The target was bacterial cyclic pyranopterin monophosphate synthase.

Target sequence: MSDLTHLDESGRARMVDVGAKDDTLREAVARGEVRMRPETLQRLAAGDMPKGDVLATARIAGIMAAKRAPDLIPLCHPLLLTHVAVDARLDVATSTVQIEATVRTVGKTGVEMEALTAVSVAALTIYDMCKAIDREMQIGAIRLVRKSGGRSGDFVND

Starting minibinder: GIDRDSPKFIEPFKKIIDEVADDEELKKILLNAFKIYKKFVTNLKEGLILFKEILKEFKEEYERER

Predicted complex (target, then binder):
């Protein structure tokens, strides 16, 4: 009785177990903010410039940026995104515009860079649209706050 | 290059905006966004496809928030 160590228990040739990477649902959420003077925020809120126009424009710019991330981030590979949402809201207490991007894909790679890029470009768009009345705005707090899916599991960082 | 101010360039994007916008406020938002978006267009066909996708994503959230 010989034991052929390259065979399984049934005598079949051992298959090279190349684990197929299955596509999984992947989600990432990023946040950031634009800090501005209280006067600037009040003018934005009061519609000195159409309030929805600034925030809506920034949200559209963020969606564009998520879909264009491979053109902006050198090591970011193209992905088919199944969902991109960018929210921008005024926070009077902190004198900020709070930005949040949610990006989803079905695939083998996460979408953290797409979410971070969306927030970054939305913030830059707010800065650009408001800079005539506030030259001292600060973009900050750009961070990944949540991701899910993939082999490394879920992550939350508020 | 691309003449981003020509009617041949602008008109297809305006048609997409007209198809998507069901009120005047949304139309103003999308026209304003187009002024920014056109600067990034390097190929008209690809630019139109991406623009439609962006507006679809935005409108879904816009309607949810109304």
């Amino acid at each position: 009785m010989s034991d052929l160590t390259h065979l399984d228990e049934s005598g079949r040739a051992r298959m090279v177990d190349v684990g197929a990477k299955d596509d999984t649902l992947r989600e990432a959420v990023a946040r950031g903010e634009v800090r501005m003077r209280p006067e600037t925020l009040q003018r934005l809120a009061a519609g000195d410039m159409p309030k929805g126009d600034v925030l809506a424009t920034a949200r559209i710019a963020g969606i564009m940026a998520a879909k264009r991330a491979p053109d902006l981030i050198p090591l970011c590979h193209p992905l088919l995104l199944t969902h991109v949402a960018v929210d921008a809201r005024l926070d009077v207490a902190t004198s900020t515009v709070q930005i949040e991007a949610t990006v989803r894909t079905v695939g083998k790679t996460g979408v953290e860079m797409e979410a971070l890029t969306a927030v970054s470009v939305a913030a830059l768009t707010i800065y650009d649209m408001c800079k005539a009345i506030d030259r001292e705005m600060q973009i900050g707090a750009i961070r990944l706050v949540r991701k899910s899916g993939g082999r490394s599991g879920d992550f939350v960082n508020d | 290059g691309i003449d981003r101010d020509s009617p041949k360039f602008i008109e297809p994007f305006k048609k997409i905006i007209d198809e998507v916008a069901d009120d005047e406020e949304l139309k103003k938002i999308l026209l304003n966004a187009f002024k920014i978006y056109k600067k990034f267009v390097t190929n008209l066909k690809e630019g139109l496809i991406l623009f439609k996708e962006i507006l679809k994503e935005f409108k879904e959230e816009y309607e949810r928030e109304r």

All structures and binding outcomes here were predicted by computer, and none was measured in an assay.

Swapping in L50R and E53D probably impaired binding, according to the prediction. Both sat on the binder's third helix, where one replaced a hydrophobic side chain with a positive charge and the other shortened an acid. Neither this design nor the start could be placed reliably on the target, so the starting sequence remained the template.

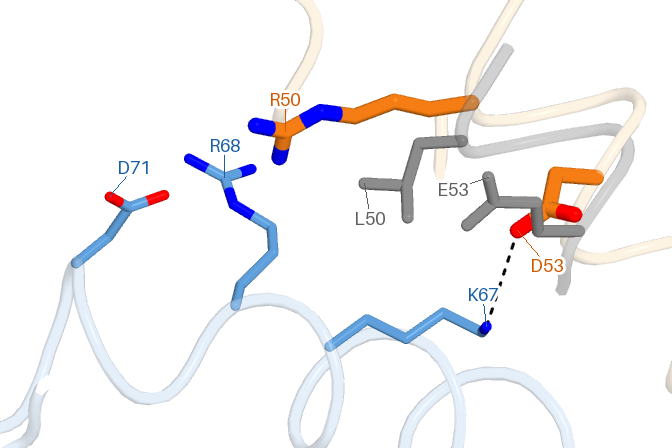
L50R and E53D with target Lys67, Arg68 and Asp71, showing old side chains in gray, new ones in orange and target residues in blue. Dashes in these pictures mark polar contacts in a single prediction; the description keeps to bonds found in a majority of the models.

Here's what K28T and E57R did to the binder: they lowered its predicted affinity. The second helix lost a positive charge and the third had a charge reversed. Again there was no dependable pose to explain the result, and both swaps were dropped.

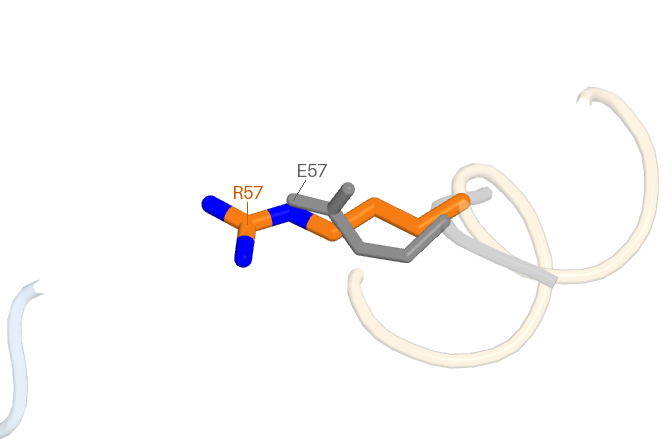
E57R, with the old binder laid onto the new pose and no target residue close enough to draw.

With E61K applied, predicted binding was reduced. This charge reversal on the third helix left the binder's placement uncertain, and the template stayed as it was.

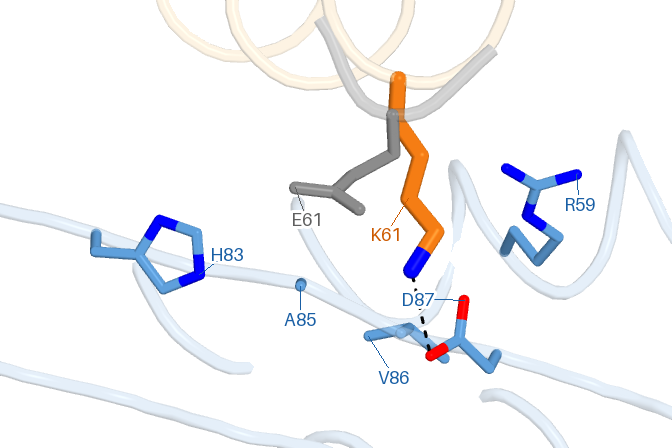
E61K with target Arg59, His83, Ala85, Val86 and Asp87.

Once I54T and E57D were engineered in, the target was predicted to find the binder a tighter partner. A credible complex now appeared. The binder's Thr54 rested against target Ile60, Ile63 and Met64, while its Asp57 touched Ile63 and formed a salt bridge with Lys67. Smaller side chains may have let the helices sit closer, though neither swap could be credited alone. This design became the template.

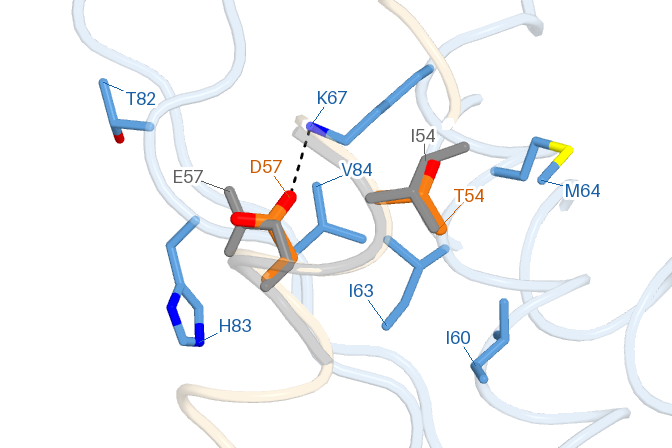
I54T and E57D with target residues including Ile60, Ile63, Met64 and Lys67.

E61S was a probable improvement. The binder's Glu61 had pressed against Ala85 on a target strand, whereas serine only grazed Ala85 and Arg59. Less contact seemed to suit this spot, perhaps because a long, charged side chain was crowded there. The swap joined the template.

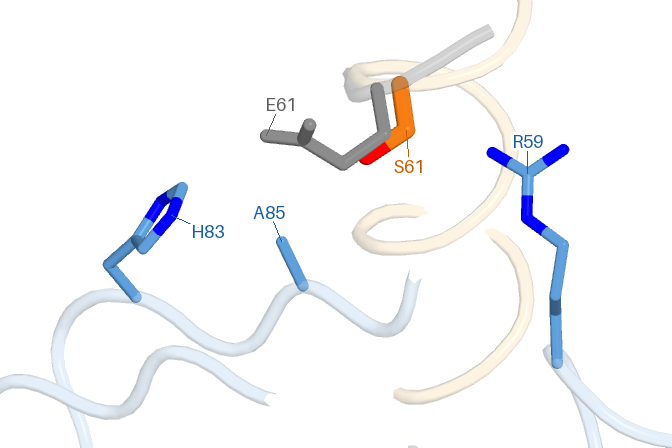
E61S with target Arg59, His83 and Ala85.

From what the model said, D57L with E65N likely diminished binding a great deal. The binder's Asp57 had paired with target Lys67, and its Glu65 with Arg59, despite lying near the like-charged Asp87. Neutral replacements could form neither salt bridge, which may be why the pose became unreliable. Both were discarded.

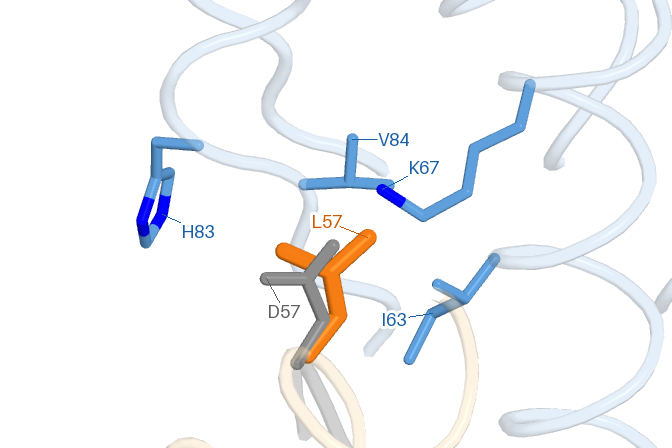
D57L, laid onto the earlier design's pose, with target Ile63, Lys67, His83 and Val84.

E63D was predicted to improve binding substantially. Neither the glutamate nor the shorter aspartate at this third-helix position kept steady contact with the target. Elsewhere, the binder's Asn32 gained a hydrogen bond to target Thr57. That suggested a shift in how the binder sat, although the contacts did not reveal the cause. Asp63 was carried forward.

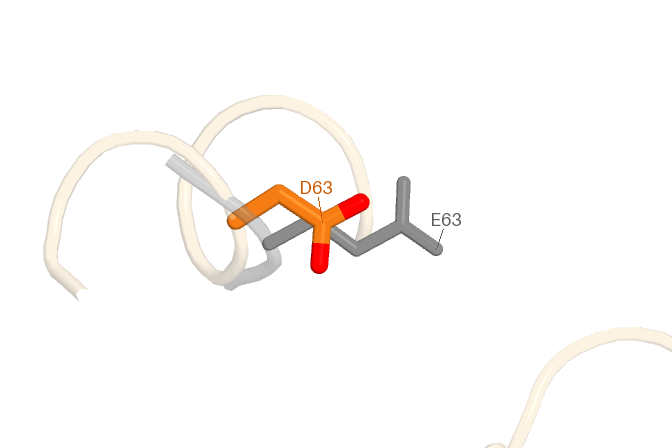
E63D, with no target residue close enough to draw.

L50E lowered the predicted affinity sharply. The binder's Leu50 had lain against target Met64, Lys67 and Arg68. Glutamate traded that packing for a salt bridge to Arg68, and other contacts slipped too: binder Asn32 lost target Thr57, Glu53 lost Lys67, and Phe58 lost Ile63. One charge pair was apparently a poor substitute for a hydrophobic anchor, so leucine stayed.

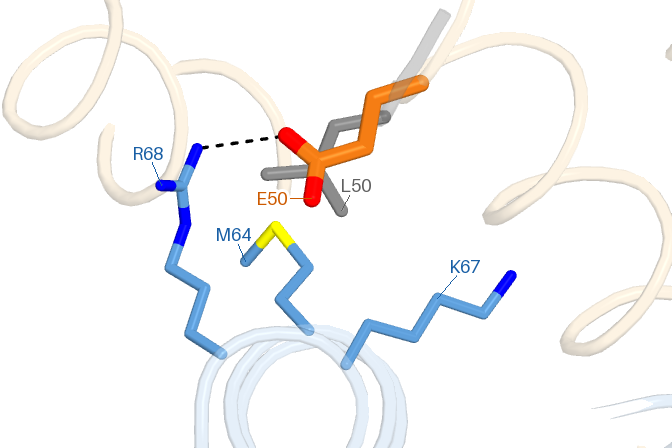
L50E with target Met64, Lys67 and Arg68.

With A33Y and S61W applied, modelled binding was much reduced. The binder's Ala33, on the second helix, had fitted against target Ile60, and its Ser61 had brushed Arg59, Ala85 and Asp87. With large rings at both positions, no reliable pose emerged. Crowding at either could have been responsible, and the template was unchanged.

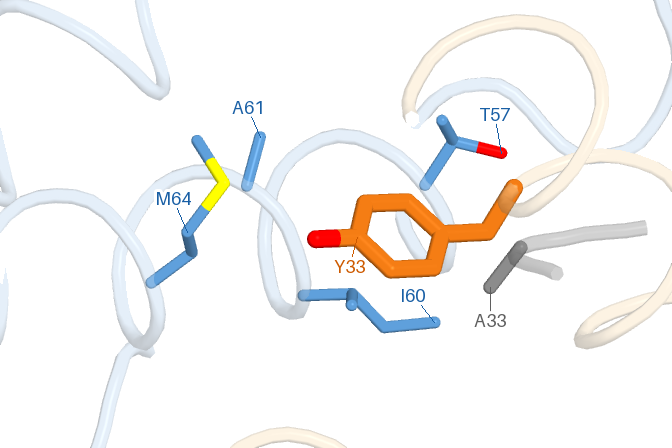
A33Y with target Thr57, Ile60, Ala61 and Met64.

Given S61W alone, the target was expected to find the binder a far looser partner. Tryptophan was enough to unsettle the pose, so the previous result said little about Tyr33. Serine had now fared better than glutamate or tryptophan, and lysine had not helped earlier, suggesting limited room beside target Ala85. Serine was retained.

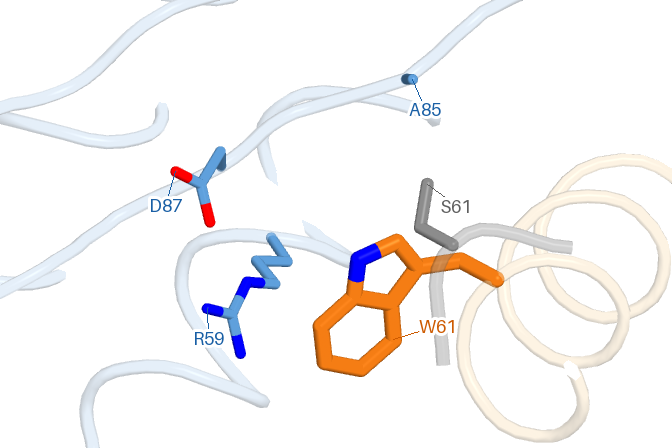
S61W with target Arg59, Ala85 and Asp87.

E53I was a probable impairment, and a large one. Isoleucine leaned on target Lys67 just as the binder's glutamate had. Binder Ile36 gained contact with target Met129, while Asp57 lost its contact with Val84. Removing a negative charge beside Lys67 may have mattered, but these modest changes did not explain the size of the drop. Glu53 stayed.

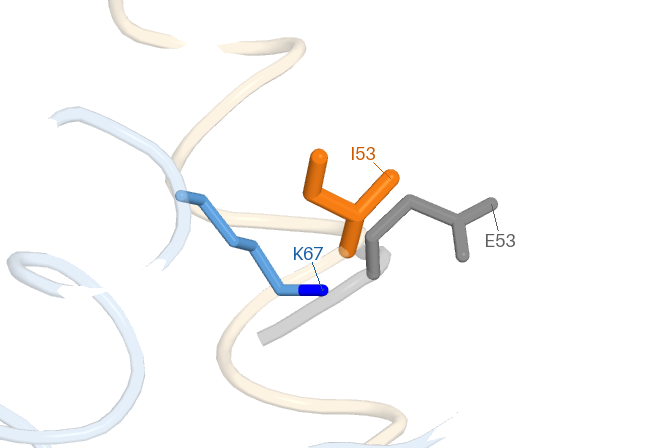
E53I with target Lys67.

According to the model, L30K with R64A likely weakened binding greatly. The binder's Leu30 had only skimmed target Ile60, and its Arg64 had only skimmed His83. Neither replacement held a steady contact. Such light touches hardly accounted for the loss, though a lysine in place of leucine might have disturbed the binder's own helix packing. Neither swap was kept.

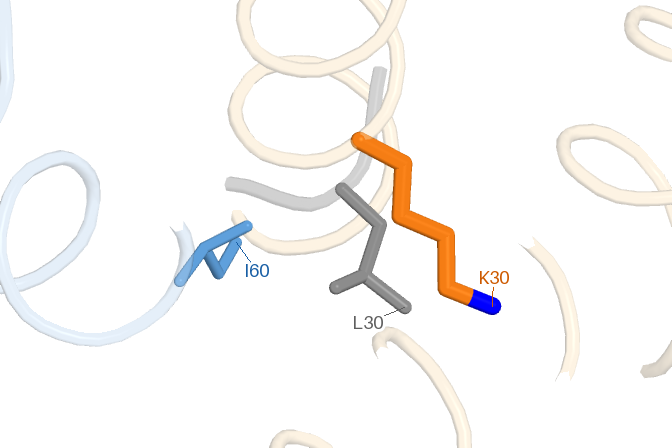
L30K with target Ile60.

F58A and E65Q together were predicted to impair binding severely. The binder's Phe58 had covered target Ala56, Arg59, Ile60 and Ile63, a patch far too broad for alanine to span. Glutamine also removed the charge that had paired with Arg59. The pose became uncertain, either swap could have contributed, and the template stood.

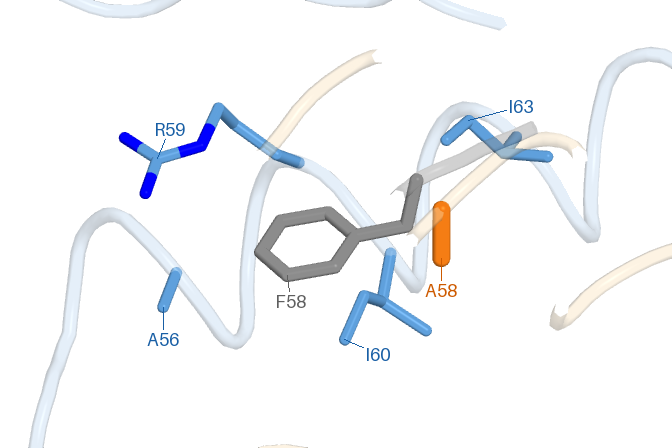
F58A with target Ala56, Arg59, Ile60 and Ile63.

Here's what F58I and E60S did: they cut the predicted affinity steeply. Isoleucine kept binder position 58 hydrophobic but lacked the broad, flat ring, and serine replaced a glutamate that had made only glancing contact with target His83. No dependable pose remained. The ring seemed the likelier loss, though it was not tested alone, and both swaps were dropped.

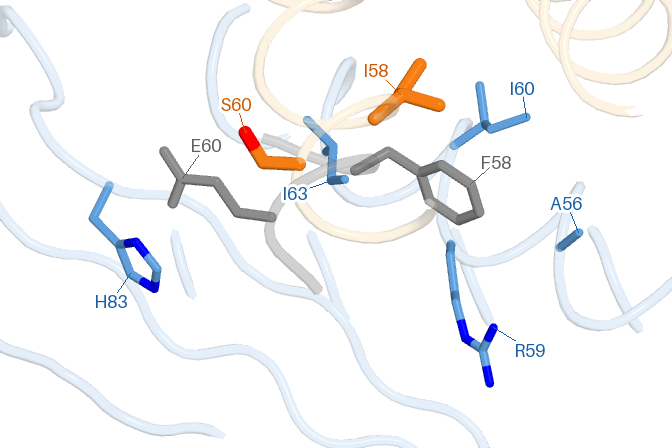
F58I and E60S with target Ala56, Arg59, Ile60, Ile63 and His83.

With N32Y applied, computed binding was reduced. The binder's Asn32 had hydrogen-bonded to target Thr57. Tyrosine instead bonded to the backbone of Lys51, in a target loop, and packed against Lys51, Thr57 and Met129. The extra contact apparently did not make up for losing the compact polar pairing, so asparagine stayed.

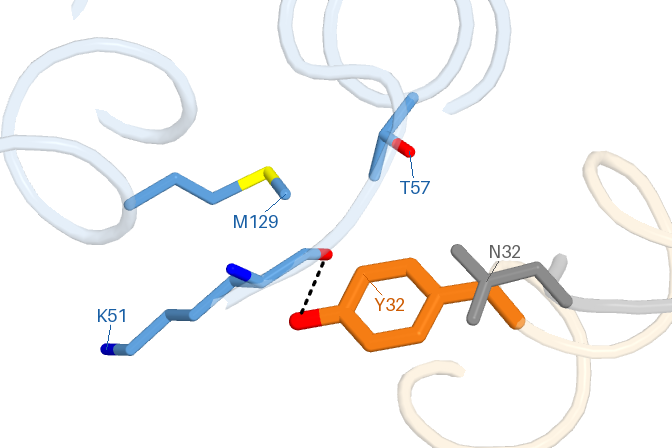
N32Y with target Lys51, Thr57 and Met129.

With I36F and Y37Q built into its second helix, the binder was predicted to be a tighter partner. Its Phe36 settled against target Thr57, which isoleucine had scarcely reached, and its Gln37 kept the contact that tyrosine had made with Met64. Moving the aromatic bulk along by one position may have improved the fit, but the two effects could not be separated. This design became the template.

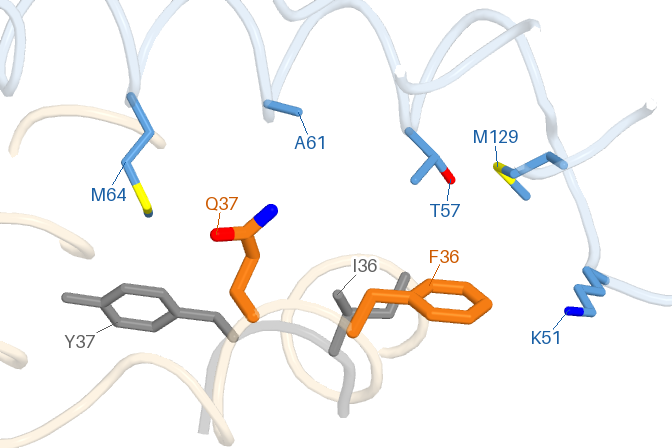
I36F and Y37Q with target Lys51, Thr57, Ala61, Met64 and Met129.

L30I with F58D was a probable impairment, again a large one. The first swap reshaped a binder side chain that lightly touched target Ile60. The second put a small acid where the ring had covered Ala56, Arg59, Ile60 and Ile63. The pose was no longer reliable, plausibly because a charge suited that mostly hydrophobic patch badly. Both were discarded.

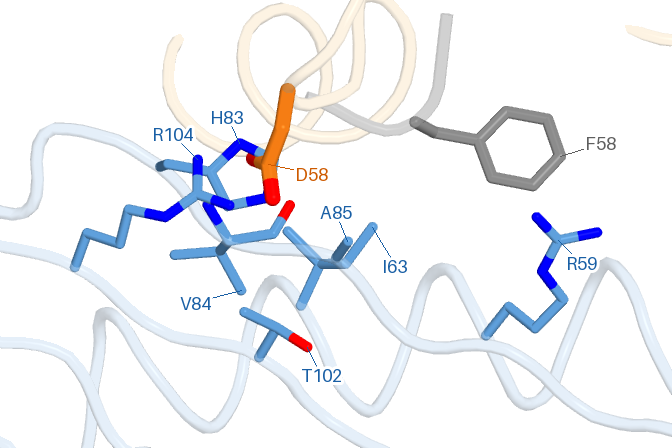
F58D, laid onto the earlier design's pose, with target residues including Arg59, Ile63, His83, Val84 and Ala85.

The best design overall carried I36F, Y37Q, I54T, E57D, E61S and E63D. It was predicted to bind far better than the start, with a confidently modelled interface.

Final sequence: GIDRDSPKFIEPFKKIIDEVADDEELKKILLNAFKFQKKFVTNLKEGLILFKETLKDFKESYDRER

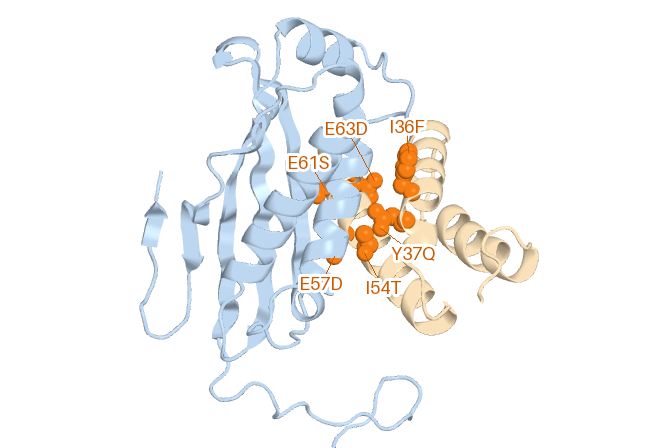
The final complex, with the target in pale blue, the binder in pale orange and side chains that differ from the start as orange spheres.

The predictions favored a binder that laid two helices along the target helix running from Ala56 to Arg68. On the binder's third helix, that meant hydrophobic Leu50 against target Met64, Lys67 and Arg68, compact Thr54 against Ile63 and Met64, and aromatic Phe58 over Ala56, Arg59, Ile60 and Ile63. Every replacement of Phe58 fared much worse, though each came with a second swap. On the second helix, binder Ile29, Ala33, Phe36 and Gln37 met target Ala56, Ile60, Thr57 and Met64 respectively, and Asn32 supplied a hydrogen bond to Thr57.

Around that core, the predictions favored acids facing the target's positive charges: binder Asp57 and Glu53 by Lys67, and Glu65 by Arg59. They also preferred a small serine at binder position 61 and, for reasons the contacts left unclear, aspartate at 63. The changes to avoid were a charge at 50, bulk at 61, tyrosine at 32, isoleucine at 53, and probably any loss of the ring at 58 or the salt bridges at 57 and 65.